# A nanobody against a PaaX-like repressor domain

The binder covers a largely helical surface where exposed phenylalanines lie among acidic side chains. This surface belongs to the transcriptional repressor PaaX-like central Cas2-like domain-containing protein of Candidatus Doudnabacteria. All structures and effects described here are computed predictions, plausible but untested by experiment.

Target: MPKAAKWDGRWWAVLADIPVKDRVWADQFRVKVKTLGFYPLQRTVWFYPFDPRDEIDFVAEFYHVYRFVTVIRVDKLNENDRQTLQKYFRDQKII

Starting nanobody: DVQLQASGGGSVQAGGSLRLSCVASQNVLSSNFAGWYRQVPGSQRERVALIFDDATSYAGSVEGRFTISRDNAKNSIYLQMNNLKPEDSAVYYCRAYRGRIYWGQGTQVTVSS

Structure prediction before any mutation:
């Protein structure tokens, strides 16, 4: 996973709405995303403090779910979510 | 700079075999995301075979016929292509990741019926 020398205070979100017929691949994708250190803010939404697009593109291709996965940059979150994410990634020593 | 050199392409009759090689100028192919893609003129580049650690993933159209492998000592990945079909004709590209994506220049595979 990418690490920058300084976090810019912005977040990246991975959105994946994978059809039920692809559940086995979806479960494998979710396990891998969690193993890579993403925080699962919602069932279909994962967060990371650095640009994950290259890694997520590969993982999504690897598990045959590329067409259902979108990566967006998030400039601001509500205070509760921001504090939750910051605590998690500080505890992991990523930021 | 990391450079990837793909080789091993050529012309072959349907049912034949080819082995592609991709050698990196730096150690970017060991224990990381790597793979093979192919492109027919006028189409988007498509995934063929990916390797991550010891796990592999294949496009459905090549599963059972193609095998990706890695040799960390030689800083290389390979694609063994068996039972080739005319629809396998394309330029084949290797890809590696080390903090960013690197692409090889490609090697042409032509399969005649």
């Amino acid at each position: 996973m990418p690490k920058a020398a300084k976090w810019d205070g912005r977040w990246w979100a991975v959105l994946a709405d994978i059809p039920v017929k692809d559940r086995v691949w979806a479960d494998q994708f979710r396990v891998k995303v969690k193993t890579l250190g993403f925080y699962p803010l919602q069932r279909t939404v994962w967060f990371y403090p650095f640009d994950p697009r290259d890694e997520i593109d590969f993982v999504a291709e690897f598990y045959h779910v590329y067409r259902f996965v979108t990566v967006i940059r998030v400039d601001k979150l509500n205070e509760n979510d921001r504090q939750t994410l910051q605590k998690y990634f500080r505890d992991q020593k990523i930021i | 700079d990391v450079q990837l050199q793909a080789s091993g392409g050529g012309s072959v009759q349907a049912g034949g075999s080819l082995r592609l090689s991709c050698v990196a100028s730096q150690n970017v192919l060991s224990s990381n995301f790597a793979g093979w893609y192919r492109q027919v003129p006028g189409s988007q580049r498509e995934r063929v075979a990916l390797i991550f650690d010891d796990a592999t993933s294949y496009a459905g159209s090549v599963e059972g016929r193609f095998t990706i492998s890695r040799d960390n000592a030689k800083n290389s990945i390979y694609l063994q292509m068996n039972n080739l079909k005319p629809e396998d004709s394309a330029v084949y590209y290797c890809r590696a990741y080390r903090g960013r994506i690197y692409w090889g220049q490609g090697t042409q595979v032509t399969v005649s019926s």

Numbering runs sequentially along each chain, without an antibody scheme. Initially, the binder's Phe33, Leu50, Phe52 and Ala55 cover the target's Phe58 and Phe62. Its Tyr37, Arg47 and Arg95 surround target Glu61, while its Tyr97 and Ile101 rest against target Asp54. Every change is made to the binder.

## Trial 1: asparagine in place of Phe33, arginine in place of Tyr97

Predicted affinity decreases relative to the starting design. Phe33 in CDR1 originally touches target Phe58 and Val59, while Tyr97 in CDR3 lies against Asp54 and hydrogen-bonds to Glu55. The variant cannot be placed reliably. Losing both rings may strip away too much nonpolar surface.

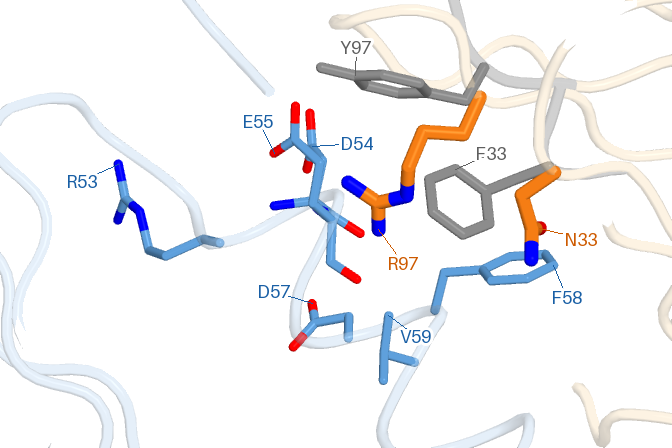
Asn33 and Arg97, overlaid on the earlier pose near target Asp54, Glu55 and Phe58, with old side chains gray, new ones orange and target residues blue. Each close-up shows one of several predicted models, with close polar atoms joined by dashes; the description keeps to bonds found in a majority of the models.

## Trial 2: alanine in place of Phe33, phenylalanine in place of Leu50

We would expect weaker binding than the starting design's. Leu50 in CDR2 normally fits against target Phe58, Glu61 and Phe62. No dependable pose emerges; alanine might leave a gap, or phenylalanine might crowd the site.

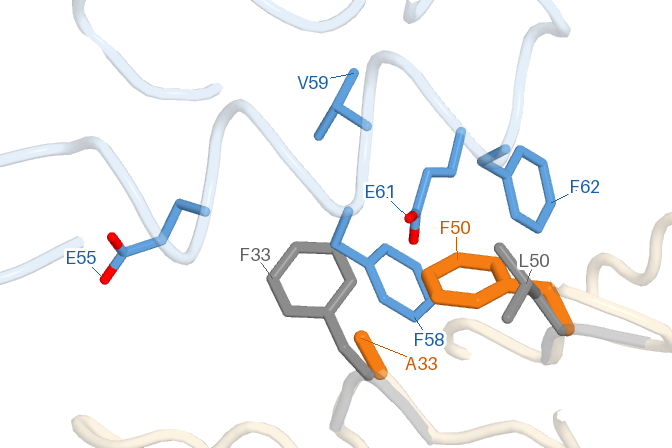
Ala33 and Phe50, overlaid on the earlier pose near target Phe58, Glu61 and Phe62.

## Trial 3: tyrosine in place of Arg95

This change sends predicted binding down. Arg95 in CDR3 forms a salt bridge with target Glu61, which neutral tyrosine cannot reproduce. The variant's placement is uncertain, but positive charge plausibly matters here.

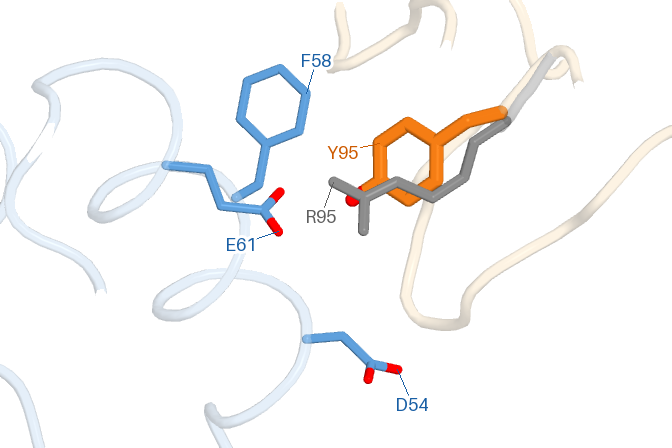
Tyr95, overlaid on the earlier pose near target Asp54, Phe58 and Glu61.

## Trial 4: leucine in place of Ile51, proline in place of Ser57

Modelled binding is impaired, with no trustworthy pose. In CDR2, Ile51 only grazes the target, whereas Ser57 hydrogen-bonds to target His64 and the backbone of Phe62. Proline cannot donate hydrogen bonds, a possible cause, although the changes are not separated.

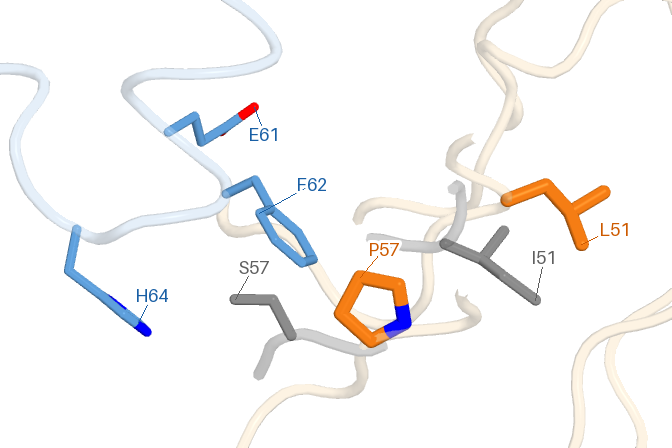
Leu51 and Pro57, with target Glu61, Phe62 and His64.

## Trial 5: tyrosine in place of Ala55

Tyrosine presumably makes the binder inferior to the starting design. Ala55 in CDR2 sits against target Phe62, perhaps too closely to admit a ring. The variant's position remains unresolved.

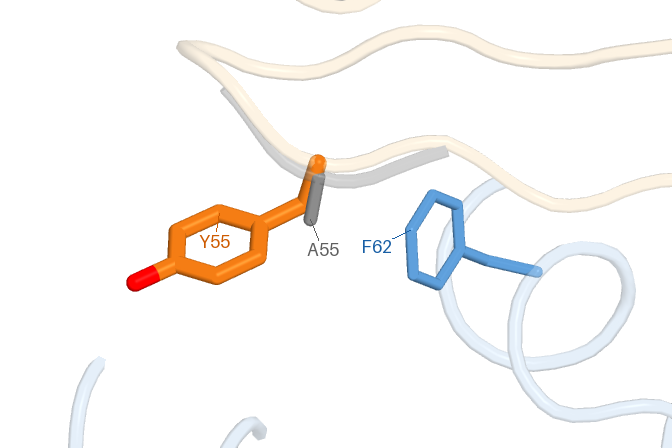
Tyr55, overlaid on the earlier pose beside target Phe62.

## Trial 6: valine in place of Ala34, glutamine in place of Ser57

Computed affinity decreases, and the binder finds no convincing position. Ala34 in CDR1 has only marginal contact with target Phe58. Glutamine may be too long to reproduce Ser57's hydrogen bonds, but either change could be responsible.

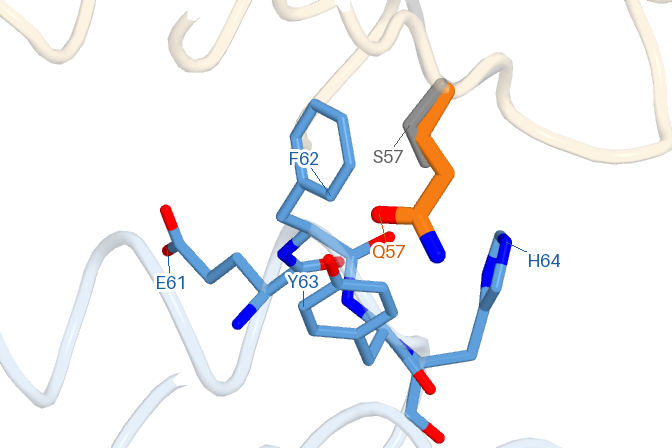
Gln57, overlaid on the earlier pose near target Phe62 and His64.

## Trial 7: isoleucine in place of Tyr97

We would expect much stronger binding than the starting design's. Isoleucine gives up the hydrogen bond to target Glu55 but still touches Asp54 and Glu55, and now reaches Phe58. The binder's Phe33 also shifts its contact from target Val59 to Leu36. Closer nonpolar packing apparently outweighs the lost bond. Ile97 is carried forward.

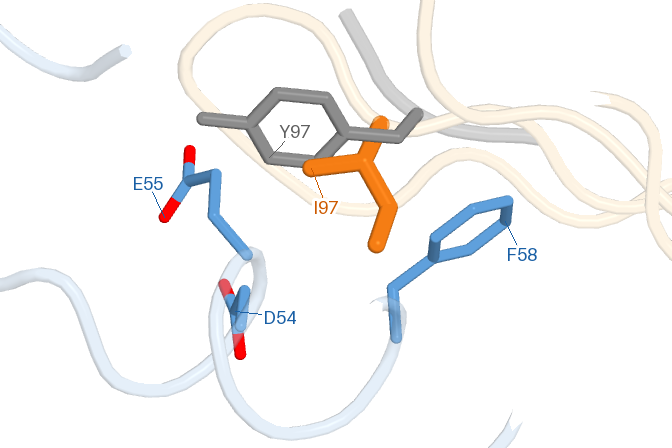
Ile97 in place of tyrosine, with target Asp54, Glu55 and Phe58.

## Trial 8: isoleucine in place of Thr56

Predicted binding falls sharply against the best design so far. Both side chains at this CDR2 position merely brush target Phe62, so the contacts do not explain the loss.

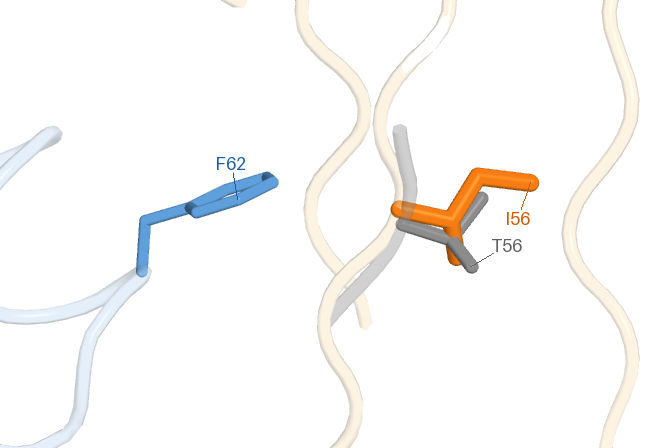
Ile56 in place of threonine, near target Phe62.

## Trial 9: arginine in place of Leu50

The variant's modelled binding is impaired. The binder adopts a different pose, in which arginine forms a salt bridge and a backbone hydrogen bond with target Asp54. It still touches Phe58 but leaves Glu61 and Phe62. The new bonds seem a poor exchange for leucine's fit.

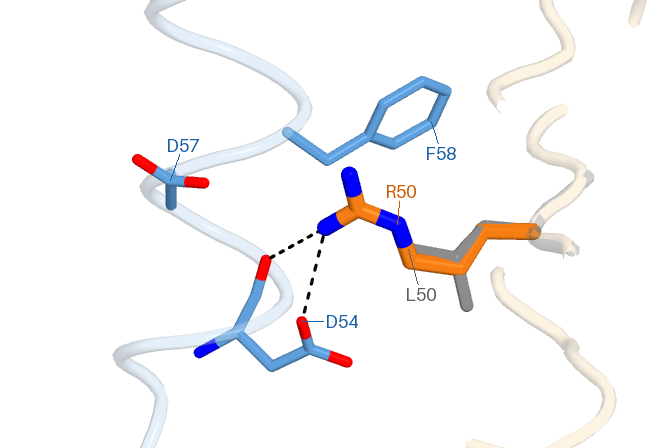
Arg50 with target Asp54 and Phe58, the old binder overlaid on the new pose.

## Trial 10: valine in place of Phe52

Valine presumably leaves the binder inferior to the best design so far. It keeps this CDR2 position's contacts with target Lys32, Phe58 and Phe62 but loses Leu36, and the binder's Arg47 loses its hydrogen bond to target His64. Valine may be too short.

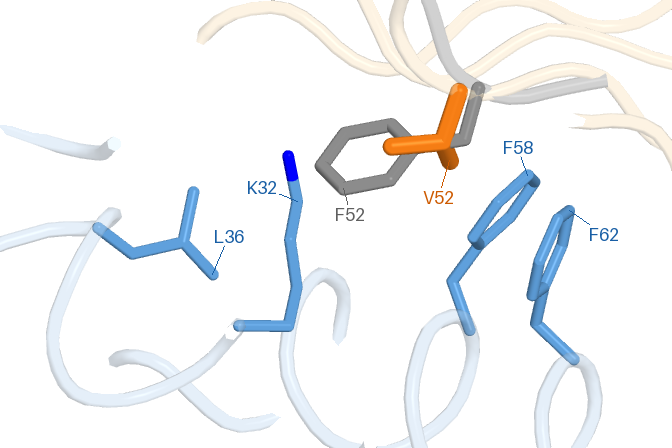
Val52 in place of phenylalanine, with target Lys32, Leu36, Phe58 and Phe62.

## Trial 11: arginine in place of Ser57

Predicted affinity decreases. Serine's contact and backbone hydrogen bond with target Phe62 give way, in an altered pose, to contact with Phe58 and a salt bridge with Glu61. As with the other replacements here, serine's compact hydroxyl appears hard to match.

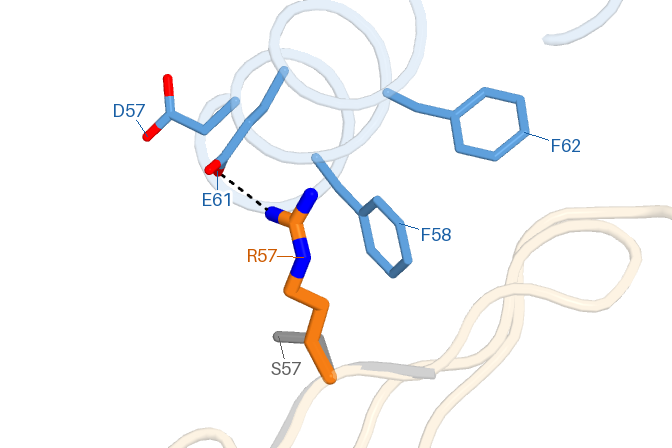
Arg57 with target Phe58, Glu61 and Phe62, the old binder overlaid on the new pose.

## Trial 12: serine in place of Ala55, isoleucine in place of Thr56

We would expect weaker binding than the best design so far. Both positions keep their contact with target Phe62, but the binder's Arg47 loses its bond to His64, and Arg95 its salt bridge with Glu61. Since Ile56 is unfavorable alone, serine need not be at fault.

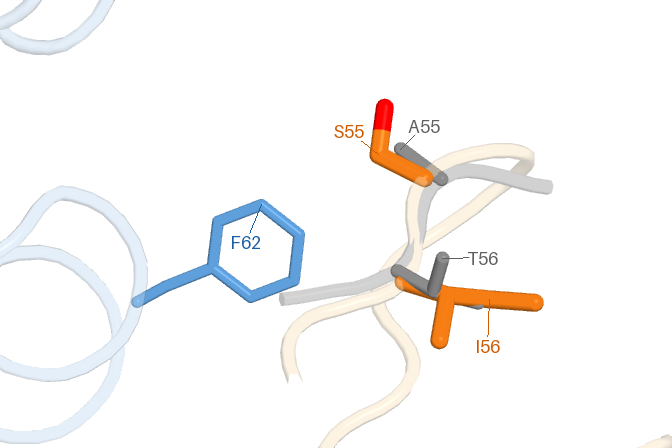
Ser55 and Ile56 near target Phe62.

## Trial 13: leucine in place of Phe52, proline in place of Ile101

Together, these changes send predicted binding up. Leucine retains target Lys32, Phe58 and Phe62 and exchanges Leu36 for Val59 and Tyr63, perhaps reaching where valine cannot. Proline in CDR3 rests on target Asp54 as isoleucine does, while Arg95 moves its salt bridge from Glu61 to Asp54. Neither change can be credited alone, and both are carried forward.

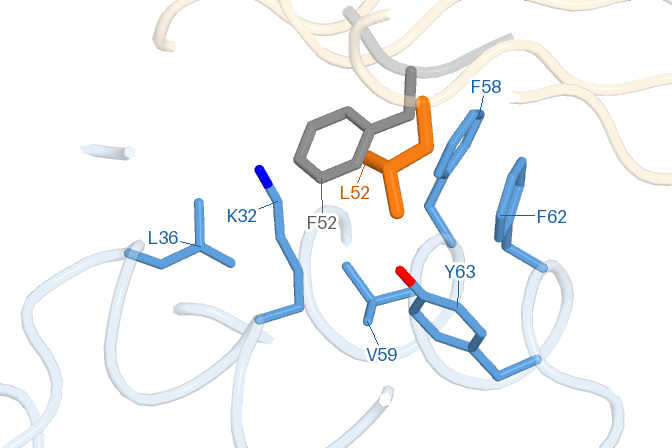
Leu52 in place of phenylalanine, with target Lys32, Phe58, Val59, Phe62 and Tyr63.

## Trial 14: valine in place of Ala34

Modelled binding is improved, and Val34 is carried forward. Like alanine, valine scarcely meets target Phe58, so the contacts offer no explanation. The result points toward Gln57 as the problem in trial 6, although the surrounding design differs.

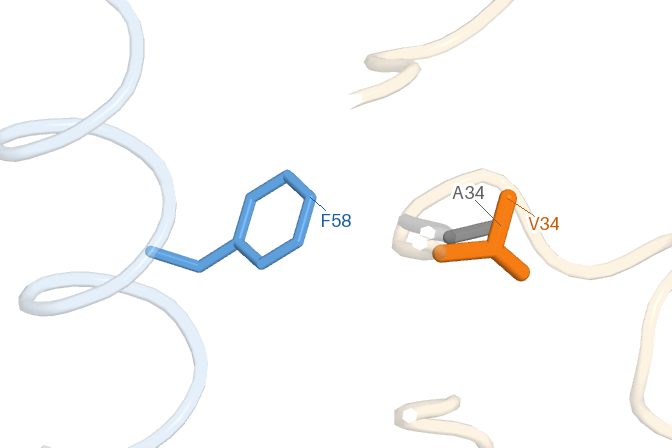
Val34 in place of alanine, near target Phe58.

## Trial 15: arginine in place of Gly99

Arginine presumably leaves the binder on par with the best design so far. Glycine in CDR3 skims target Pro2; arginine also skims Met1 and Glu55, without forming a salt bridge. Gly99 stays.

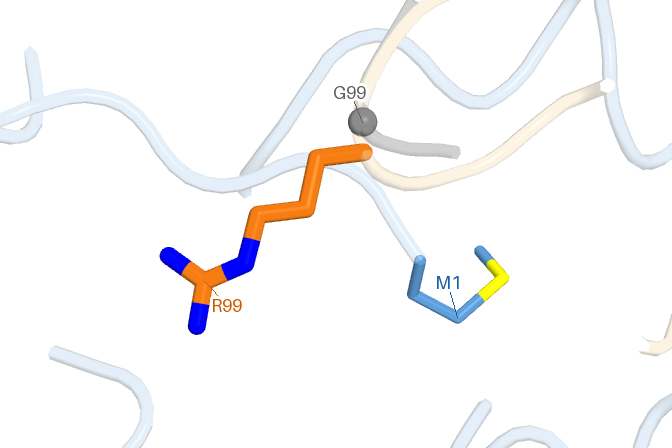
Arg99 in place of glycine, near target Met1.

## Trial 16: histidine in place of Leu50

Computed affinity decreases steeply. The pose shifts, and histidine touches target Phe58 but no longer Glu61 or Phe62. A rigid, polar ring seems ill suited to the space leucine fills.

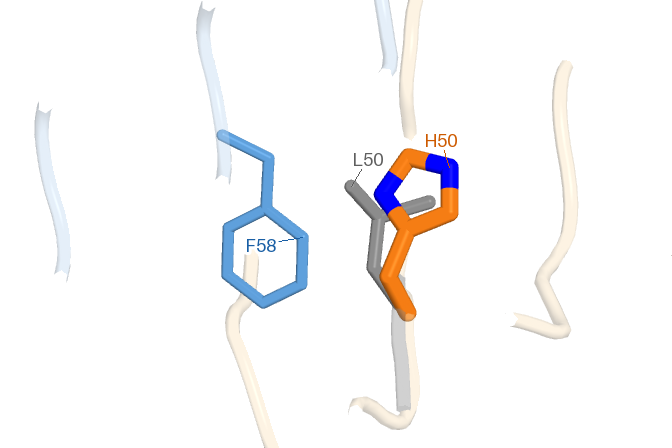
His50 with target Phe58, the old binder overlaid on the new pose.

## Trial 17: serine in place of Tyr58

We would expect binding on par with the best design so far. Either residue at this CDR2 position makes only glancing contact with target His64, suggesting that the ring contributes little. The binder keeps Tyr58.

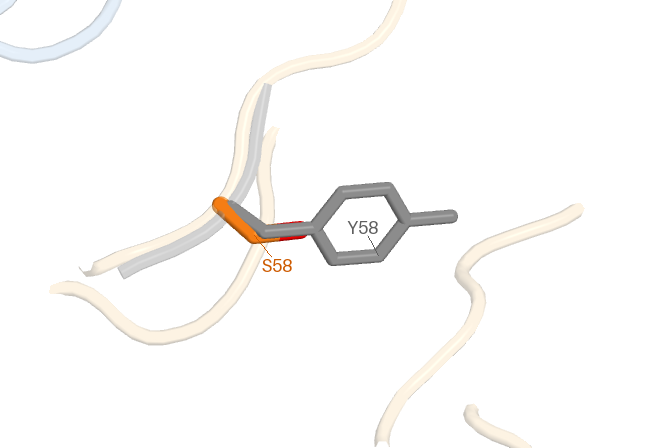
Serine in place of the binder's Tyr58, with no target residue close enough to draw.

## The resulting design

The best design overall comes from trial 14 and carries Val34, Leu52, Ile97 and Pro101. Its interface is modelled with confidence, and its predicted binding far exceeds the starting design's.

Final nanobody: DVQLQASGGGSVQAGGSLRLSCVASQNVLSSNFVGWYRQVPGSQRERVALILDDATSYAGSVEGRFTISRDNAKNSIYLQMNNLKPEDSAVYYCRAIRGRPYWGQGTQVTVSS

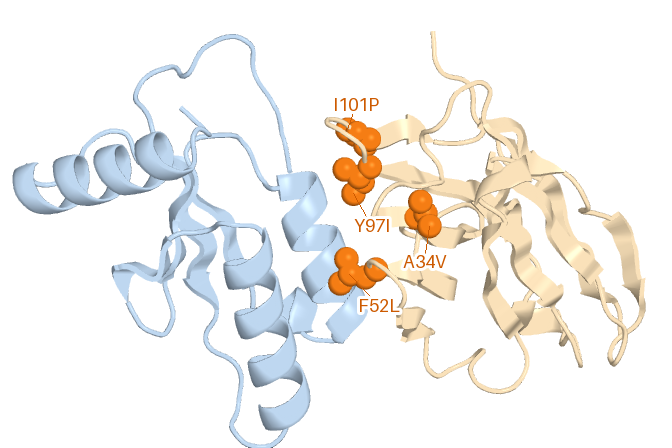
The final complex, with the target pale blue, the binder pale orange and the changed side chains as orange spheres.

## What this target wants from a binder

The predictions favor nonpolar side chains fitted around target Phe58 and Phe62: phenylalanine at binder position 33, leucines at 50 and 52, alanine at 55 and isoleucine at 97. They also favor valine at 34 and threonine at 56, for reasons the contacts leave open.

Polar bonds border this core. The binder's Tyr37 and Arg47 engage target Glu61, while its Arg47 and Ser57 bond to His64, and Ser57 also reaches the backbone of Phe62. Binder Asp53 pairs with target Lys32, and Arg95 with target Asp54, against which Pro101 rests.

The predictions argue against polar or charged residues at binder position 50, valine at 52, tyrosine at 55, isoleucine at 56, and replacing Ser57 or Arg95. Peripheral positions 58 and 99 appear more tolerant. On this surface, a new salt bridge is not expected to repay the loss of a close fit around the two phenylalanines.